Side-chain substitutions in a nanobody against glutathione S-transferase

The starting design is a 117-residue nanobody modelled against a bacterial glutathione S-transferase. All structures here are computed, and whether a change helps or hurts binding is a prediction that no experiment has checked. Residues are numbered sequentially along each chain, without an antibody numbering scheme.

Target sequence: MKLKFIYGDIPFWRAEVGRLALYFGNIDFEDIRITRDEFSYLKEHGKLLDGTSIPFHQIPCLIVDDVSIAQTGAIARFCGKLSGLYPENDSLEAAKIDQFIDFVTDLNVLFSGTNNISDQTQKISARKELVEGALKRKLAMLENCLSENLTWAVSRKISIADIAIWRLIGWFTAGVIDGFPKDMIASLPKLRRLCVAVDKHEKIQSWIQKTYPANYPRGNY

Starting nanobody: QVQLQESGGGLVEAGGSLRLSCLGSGLTIPLRVTGWFRQAPGKEREFVASIWSKSGSTNYADSVKGRFTISRDNAKNTVYLQMSSLKPEDTAVYYCAGVDEEEGIVWGQGTQVTVSS

Predicted complex (target, then binder):
């Protein structure tokens, strides 16, 4: 089985859950980081220059032999099954993981709604209102879903749910989004504990050392 | 500045063979991927074949699988398209294109292939 993972040269973004899932399982893959010009071509034509079809004209995309798989949740689940970060034979545990993956996607969409605001001052204001309003409420809901007694979100073992939560929260708290304070999860101790546990995991640290630029902004937990 | 130049086009009878060449110049490192495309009169440009520089992985359009072979000579900075069992529907202008890390996608100017019945 030959794996090609297609995304931009952007650490810590939407491909990271899938990339890390493969890395956790020591699964070889071609880490293809396309240029801006290649992305523009793919948006227009739905294909890479090598003729590979890209579903929905969007990245990340995982190519399994000759089959293209899009959508970050689908990719994460496939990679998680290969690496033991997603159950093969426990549908209830799978559903518990899926609800976190889908919730993380909902939060991404909530944030992305502010990208359509062209005026920079209004964009920052909308993001501040989001942090104090709808996003604050949803992060509290996420906090309430986390266990008092487990390190990880779903079970005694790390899963793609944990990596997905860490990736999103790390991005929100890294100081790279105007209007998003670095301390925005200071009052959410279970969420902070989860993010710290993922961030300090040996596989996570190893991946960051191998693939991130020096001093790349990461989460504040 | 990276430039790509196609050669080897011409007139050939159905069932015949041609070998196209794509010569790269101005390269500091090999193009990450190089491909062949074709455009018949009144039609959109379509993918034909591709080759990756590091892995050597190839891909082919269904319409040419088993008849065309793409290959690379890194020493000559040249990518070849060996076309066999040519059909009149293979008549087109053939373009090579490649991805350069600094310049993005670079296109050649094209070479005419005409397959007569």
């Amino acid at each position: 089985m030959k794996l090609k993972f297609i995304y931009g040269d952007i650490p810590f973004w939407r491909a990271e859950v899938g990339r890390l899932a493969l890395y956790f399982g020591n699964i070889d893959f071609e880490d293809i980081r396309i240029t801006r010009d290649e992305f523009s071509y793919l948006k227009e034509h739905g294909k890479l220059l090598d003729g590979t079809s890209i579903p929905f004209h969007q990245i990340p995309c995982l190519i399994v032999d000759d089959v293209s798989i899009a959508q970050t949740g689908a990719i994460a689940r496939f990679c998680g099954k290969l690496s033991g970060l997603y159950p093969e034979n426990d549908s209830l545990e799978a559903a518990k993981i899926d609800q976190f993956i889908d919730f993380v996607t909902d939060l991404n969409v909530l944030f992305s709604g502010t990208n359509n605001i062209s005026d920079q001052t209004q964009k920052i204001s909308a993001r501040k209102e989001l942090v104090e309003g709808a996003l604050k409420r949803k992060l509290a809901m996420l906090e309430n879903c986390l266990s008092e007694n487990l390190t990880w979100a779903v079970s005694r073992k790390i899963s793609i749910a944990d990596i997905a939560i860490w990736r999103l929260i790390g991005w929100f708290t890294a100081g790279v989004i105007d209007g998003f304070p670095k301390d925005m999860i200071a009052s959410l101790p279970k969420l902070r504990r989860l993010c710290v546990a993922v961030d300090k995991h040996e596989k996570i640290q190893s991946w960051i050392q191998k693939t991130y630029p020096a001093n790349y902004p990461r989460g504040n937990y | 500045q990276v430039q790509l130049q196609e050669s080897g086009g011409g007139l050939v009878e159905a069932g015949g063979s041609l070998r196209l060449s794509c010569l790269g110049s101005g390269l500091t490192i090999p193009l990450r991927v190089t491909g062949w495309f074709r455009q018949a009169p009144g039609k959109e440009r379509e993918f034909v074949a591709s080759i990756w520089s590091k892995s050597g992985s190839t891909n082919y359009a269904d319409s040419v699988k088993g008849r065309f072979t793409i290959s690379r000579d890194n020493a000559k900075n040249t990518v070849y398209l060996q076309m066999s069992s040519l059909k009149p529907e293979d008549t087109a202008v053939y373009y090579c294109a490649g991805v350069d890390e600094e310049e993005g996608i670079v296109w050649g100017q094209g070479t005419q292939v005409t397959v007569s019945s």

The nanobody sits over the target loop carrying Leu49, Asp50 and Gly51. Its framework residue Phe37 rests on Leu49, Phe47 on Asp50 and Gly51, and Val33 of CDR1 on Asp50. In CDR2, Ser50 and Asn59 hydrogen-bond to the backbone of Asp50, while Trp52 hydrogen-bonds to that aspartate and packs against it and the target's Ile32. Nearby, the nanobody's Arg32 forms a salt bridge with Glu38 on a target helix. In CDR3, Val99 and Ile105 cover Glu38 and Leu49, and Ile105 also reaches the target's Asp37 and Tyr41.

Each candidate is made from the running best, initially this design, and compared with it. Every substitution is in the nanobody.

What happens with tyrosine in place of Trp52?

Result: The candidate ranks better and becomes the running best. Tyrosine keeps the packing on the target's Ile32 and Asp50 and the hydrogen bond to Asp50. The nanobody's Ser55 gains a hydrogen bond to the target's Glu30, while Val33 loses contact with Asp50 and Val99 with Leu49. The smaller ring may let CDR2 settle more comfortably.

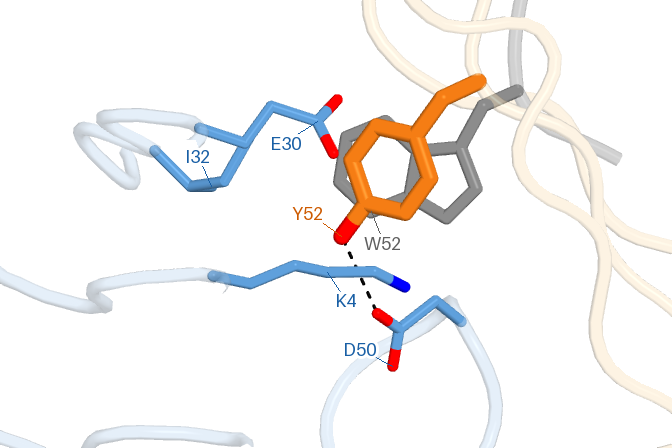
Tyrosine in place of Trp52 near target Lys4, Glu30, Ile32 and Asp50, with the old side chain gray, the new one orange and target residues blue. Here and below, any dashes link polar atoms that lie close in one sampled model; the description keeps to bonds found in a majority of the models.

How does histidine in place of Tyr52 fare, together with tryptophan in place of Ser55?

Result: The calculation strongly disfavors the pair and finds no reliable pose. Histidine may cover the target's Ile32 and Asp50 less well, or tryptophan may crowd the spot where serine bonds to Glu30. Their effects cannot be separated.

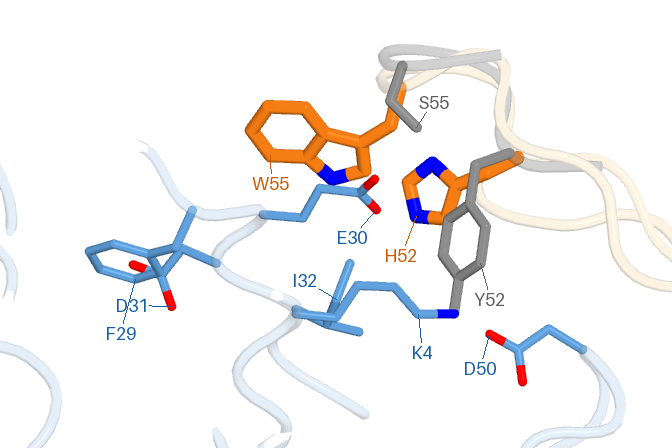
Histidine in place of Tyr52 and tryptophan in place of Ser55, near target Lys4, Glu30, Ile32 and Asp50.

What about tryptophan in place of Tyr52, with aspartate in place of Glu101 in CDR3?

Result: This is expected to be a weaker binder. Tryptophan makes the same contacts as tyrosine, but Ser55 loses its hydrogen bond to the target's Glu30. Glu101 only grazes the target's Thr35, and the shorter aspartate has no lasting contact. Added packing of the nanobody's Val99 on Leu49 and Trp107 on Tyr41 apparently does not compensate.

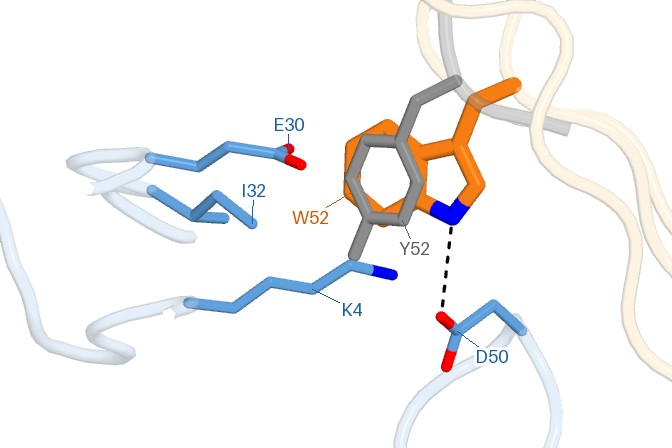
Tryptophan in place of Tyr52, near target Lys4, Glu30, Ile32 and Asp50.

What follows from leucine in place of Ser55 and glycine in place of Ser57?

Result: The candidate ranks far worse, and its placement is uncertain. These CDR2 serines hydrogen-bond to the target's Glu30 and Lys4, respectively. Neither new side chain can do so, and glycine may also loosen the loop.

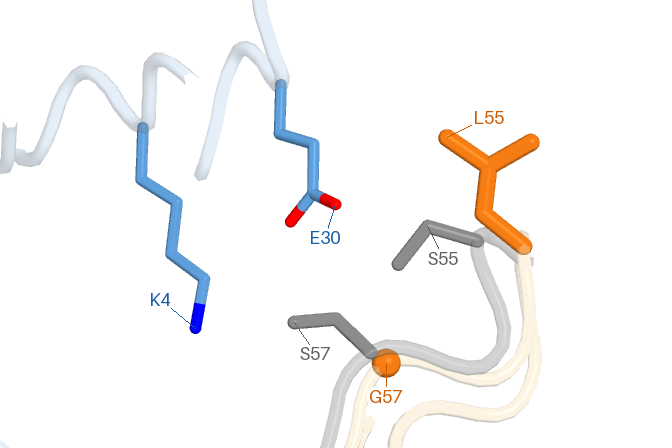
Leucine in place of Ser55 and glycine in place of Ser57, near target Lys4 and Glu30.

How does tryptophan in place of Tyr52 do alongside tyrosine in place of Glu103 in CDR3?

Result: The combination is predicted to diminish binding. Either side chain at 103 merely brushes the target's Asp37. Tryptophan keeps the contacts at 52, and Val33 and Val99 regain their packing, but the bond from Ser55 to the target's Glu30 disappears again. That recurring loss points toward tryptophan as the likely cause.

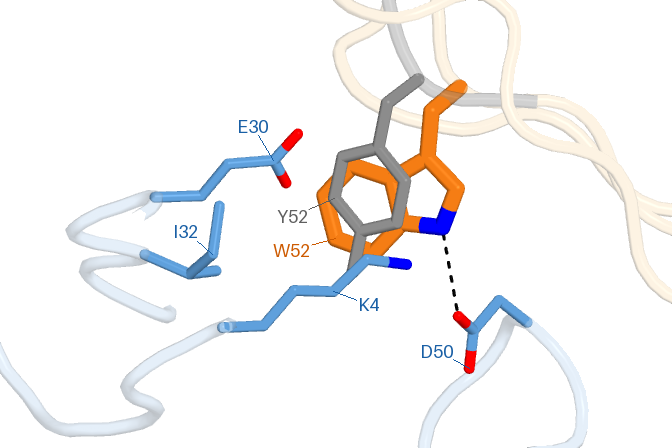
Tryptophan in place of Tyr52, beside target Lys4, Glu30, Ile32 and Asp50.

What does leucine in place of Ser55 do alone?

Result: It ranks worse. Leucine still packs on the target's Glu30 but cannot hydrogen-bond to it, and a larger, oily side chain is probably a poor neighbor for a carboxylate. The drop is smaller than with Gly57 included, suggesting that glycine adds to that earlier loss.

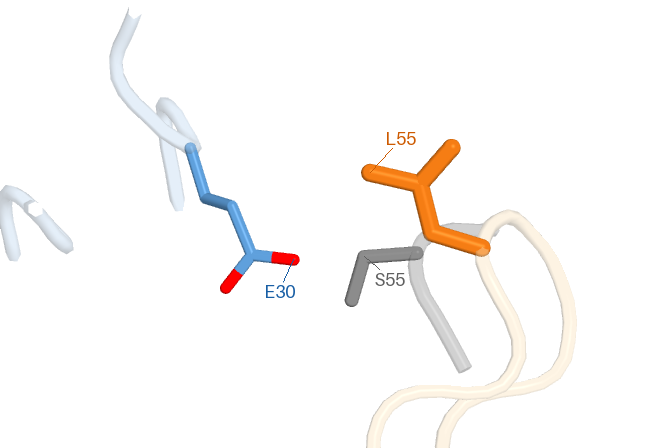
Leucine in place of Ser55, beside target Glu30.

What happens with tyrosine in place of Arg32 and glutamine in place of Ser55?

Result: A much weaker binder is expected, with no dependable pose. Tyrosine lacks the positive charge that pairs with the target's Glu38. Glutamine is polar but may be too long for serine's spot beside Glu30. Either could contribute.

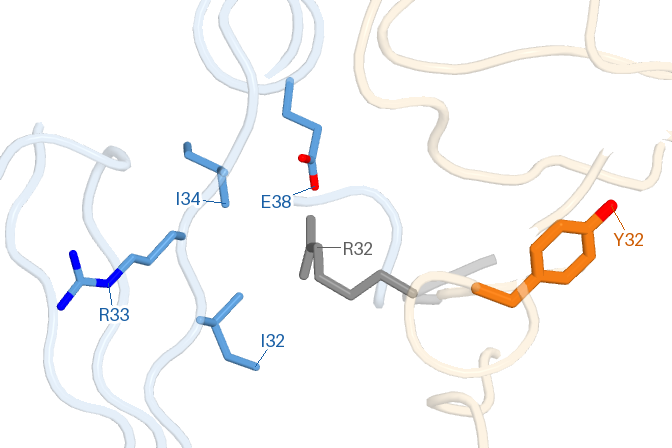
Tyrosine in place of Arg32, laid onto the earlier design's pose near target Ile32, Arg33, Ile34 and Glu38.

How do asparagine in place of Arg32 and threonine in place of Glu101 fare?

Result: They are heavily disfavored by the calculation, which cannot place the nanobody with confidence. Short, neutral asparagine cannot form the salt bridge to the target's Glu38. Since Glu101 hardly meets the target, that loss is the likelier cause, though it is not isolated.

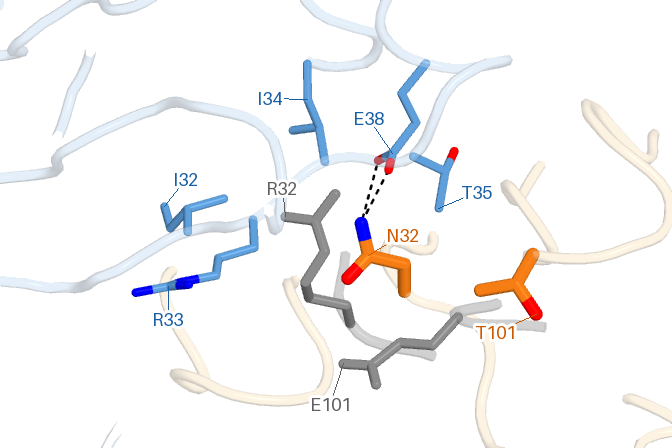
Asparagine in place of Arg32 and threonine in place of Glu101, near target Thr35 and Glu38.

What about valine in place of Ile29 in CDR1, with tryptophan in place of Ser57?

Result: The pair is predicted to boost binding, and both substitutions enter the running best. Position 57 trades its hydrogen bond to the target's Lys4 for broad packing across Lys2, Leu3, Lys4 and Glu30. The nanobody's Ala97 also comes to rest on Leu49. A flat ring suits the hydrocarbon stems of lysine and glutamate, which plausibly explains the gain. Neither residue at 29 holds a target contact, but an indirect effect remains possible.

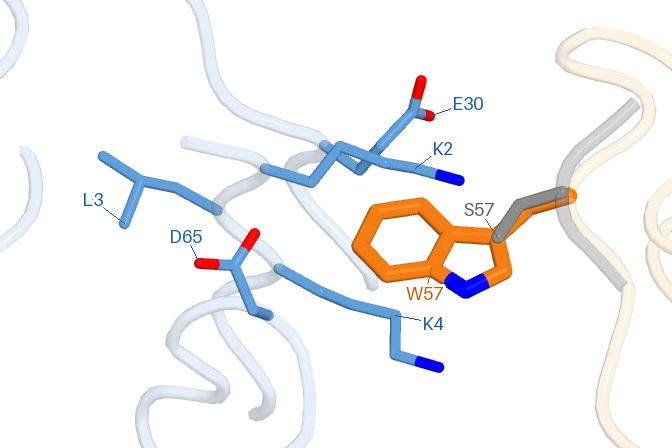
Tryptophan in place of Ser57, near target Lys2, Leu3, Lys4 and Glu30.

What follows from lysine in place of Tyr52 and histidine in place of Asn59?

Result: This candidate ranks far worse and yields no trustworthy pose. Both original residues hydrogen-bond to the target's Asp50, Asn59 through the aspartate's backbone. Lysine offers a complementary charge but no ring to lay on Ile32, and histidine may not reproduce asparagine's bonding geometry.

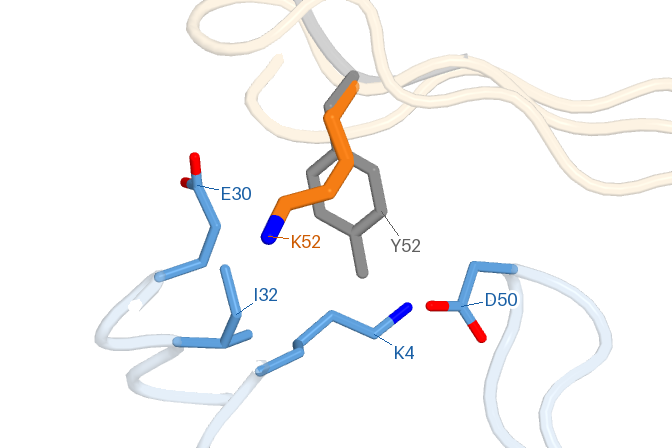
Lysine in place of Tyr52, laid onto the earlier design's pose near target Lys4, Glu30, Ile32 and Asp50.

What is the effect of lysine in place of Arg32?

Result: The calculation disfavors it. Lysine keeps the salt bridge to the target's Glu38 and adds a hydrogen bond to the backbone of Arg33. However, the nanobody's Ile105 loses its backbone hydrogen bond to Asp37 and its packing on Glu38. Charge alone seems insufficient, and arginine's shape may help keep CDR3 seated on the helix.

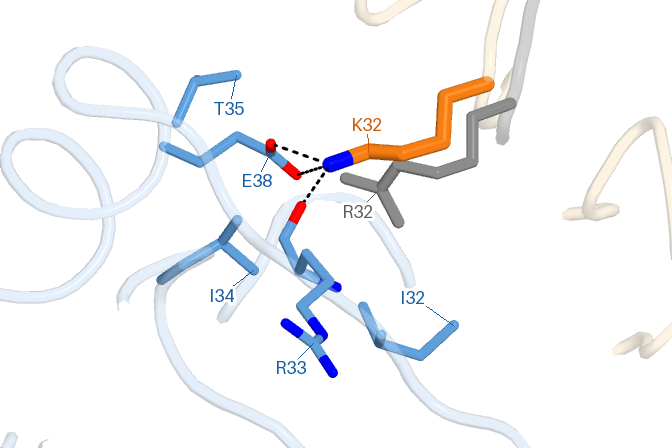
Lysine in place of Arg32, near target Ile32, Arg33, Thr35 and Glu38.

How does aspartate in place of Tyr52 fare?

Result: It is predicted to diminish binding sharply, and no convincing pose emerges. The substitution removes the ring that covers the target's Ile32 and puts a negative charge where it would probably repel Asp50.

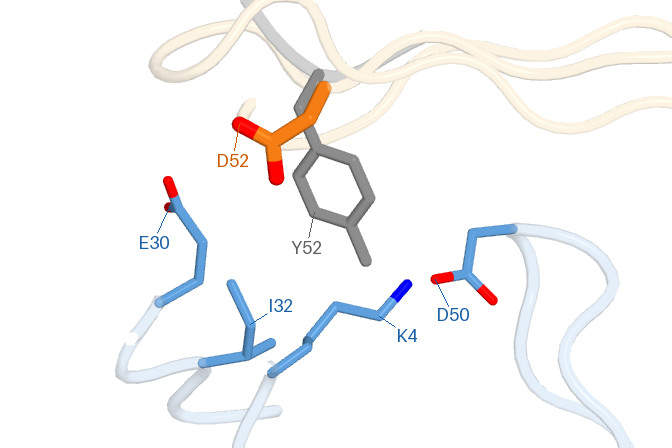
Aspartate in place of Tyr52, laid onto the earlier design's pose near target Lys4, Glu30, Ile32 and Asp50.

What happens with asparagine in place of Arg32 and glutamine in place of Trp57?

Result: The candidate is expected to be a far weaker binder, with its position unresolved. It gives up both the charge facing the target's Glu38 and the ring lying across Lys2, Leu3, Lys4 and Glu30. The share of each loss is unknown.

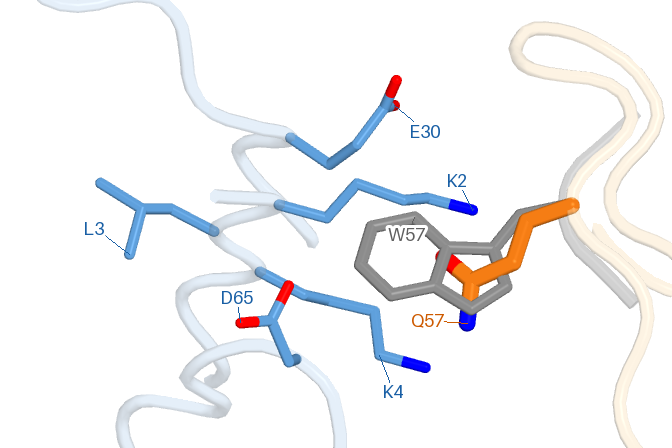
Glutamine in place of Trp57, laid onto the earlier design's pose near target Lys2, Leu3, Lys4 and Glu30.

What about arginine in place of Ser50 and phenylalanine in place of Tyr52?

Result: The pair ranks much worse, with no credible placement. The nanobody's Ser50 lies against the target's Asp50 and bonds to its backbone, so arginine may be too bulky despite its attractive charge. Phenylalanine keeps a ring but lacks the hydroxyl for bonding to Asp50. Neither is tested alone.

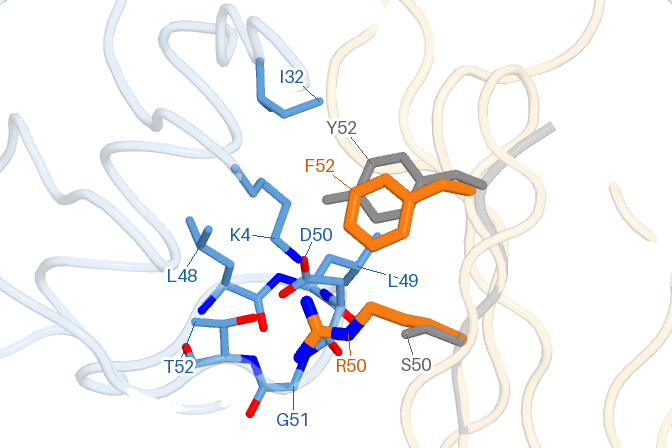
Arginine in place of Ser50 and phenylalanine in place of Tyr52, laid onto the earlier design's pose near target Ile32, Leu49, Asp50 and Gly51.

What does threonine in place of Ser55 do?

Result: It is favored by the calculation and joins the running best. With Val29 and Trp57 present, Ser55 only skims the target's Glu30, whereas threonine packs against it. The nanobody's Lys54 gains a salt bridge to Glu30, Tyr52 reaches Lys4, and Val33 returns to Asp50. An extra methyl group may fill space and steady the loop without leucine's bulk or loss of polarity.

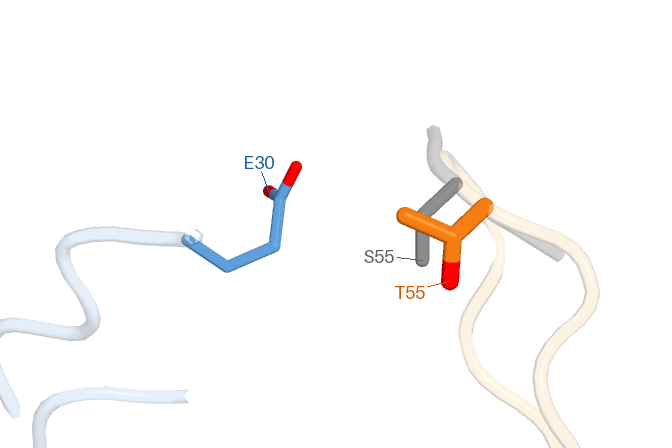
Threonine in place of Ser55, beside target Glu30.

How does arginine in place of Glu103 fare?

Result: It ranks about the same, so the running best keeps glutamate. Glu103 scarcely reaches the target's Asp37, and arginine makes no persistent contact. Reversing the charge probably matters little this far out.

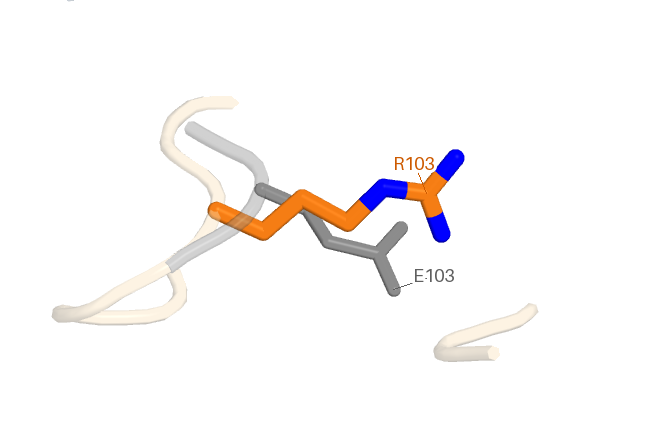
Arginine in place of Glu103, with no target residue close enough to be drawn.

The best design overall carries valine in place of Ile29, tyrosine in place of Trp52, threonine in place of Ser55 and tryptophan in place of Ser57. It ranks far better than the start, although its predicted interface is only moderately confident.

Final nanobody: QVQLQESGGGLVEAGGSLRLSCLGSGLTVPLRVTGWFRQAPGKEREFVASIYSKTGWTNYADSVKGRFTISRDNAKNTVYLQMSSLKPEDTAVYYCAGVDEEEGIVWGQGTQVTVSS

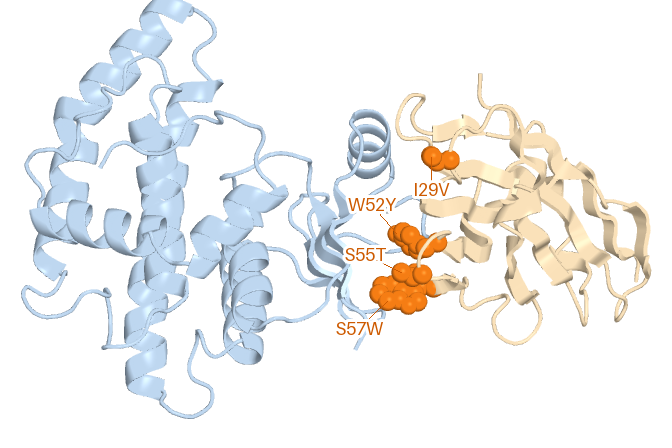
The whole final complex, with the target pale blue, the nanobody pale orange and the side chains that differ from the start as orange spheres.

For this target, the predictions favor a binder that surrounds the Leu49 and Asp50 loop and grips the helix and strands beside it. Tyrosine is preferred at nanobody position 52, covering the target's Ile32 while hydrogen-bonding to Asp50. Arginine is preferred at 32, opposite Glu38. Along the strands, the favored design has a broad aromatic ring at 57, over Lys2, Lys4 and Glu30, and a small, polar threonine at 55, with Lys54 pairing with Glu30.

The modelled interface also rests on the nanobody's Ser50 and Asn59 bonding to the target's backbone, and on nonpolar packing by Val33, Phe37, Phe47, Ala97, Val99 and Ile105, a group never varied here. The predictions argue against a negative charge at 52, leucine at 55 and even lysine at 32. Less directly, from paired substitutions, they warn against neutral residues at 32 and bulky ones at 50 or 55. Positions 101 and 103 lie at the fringe and show no sign of offering a gain.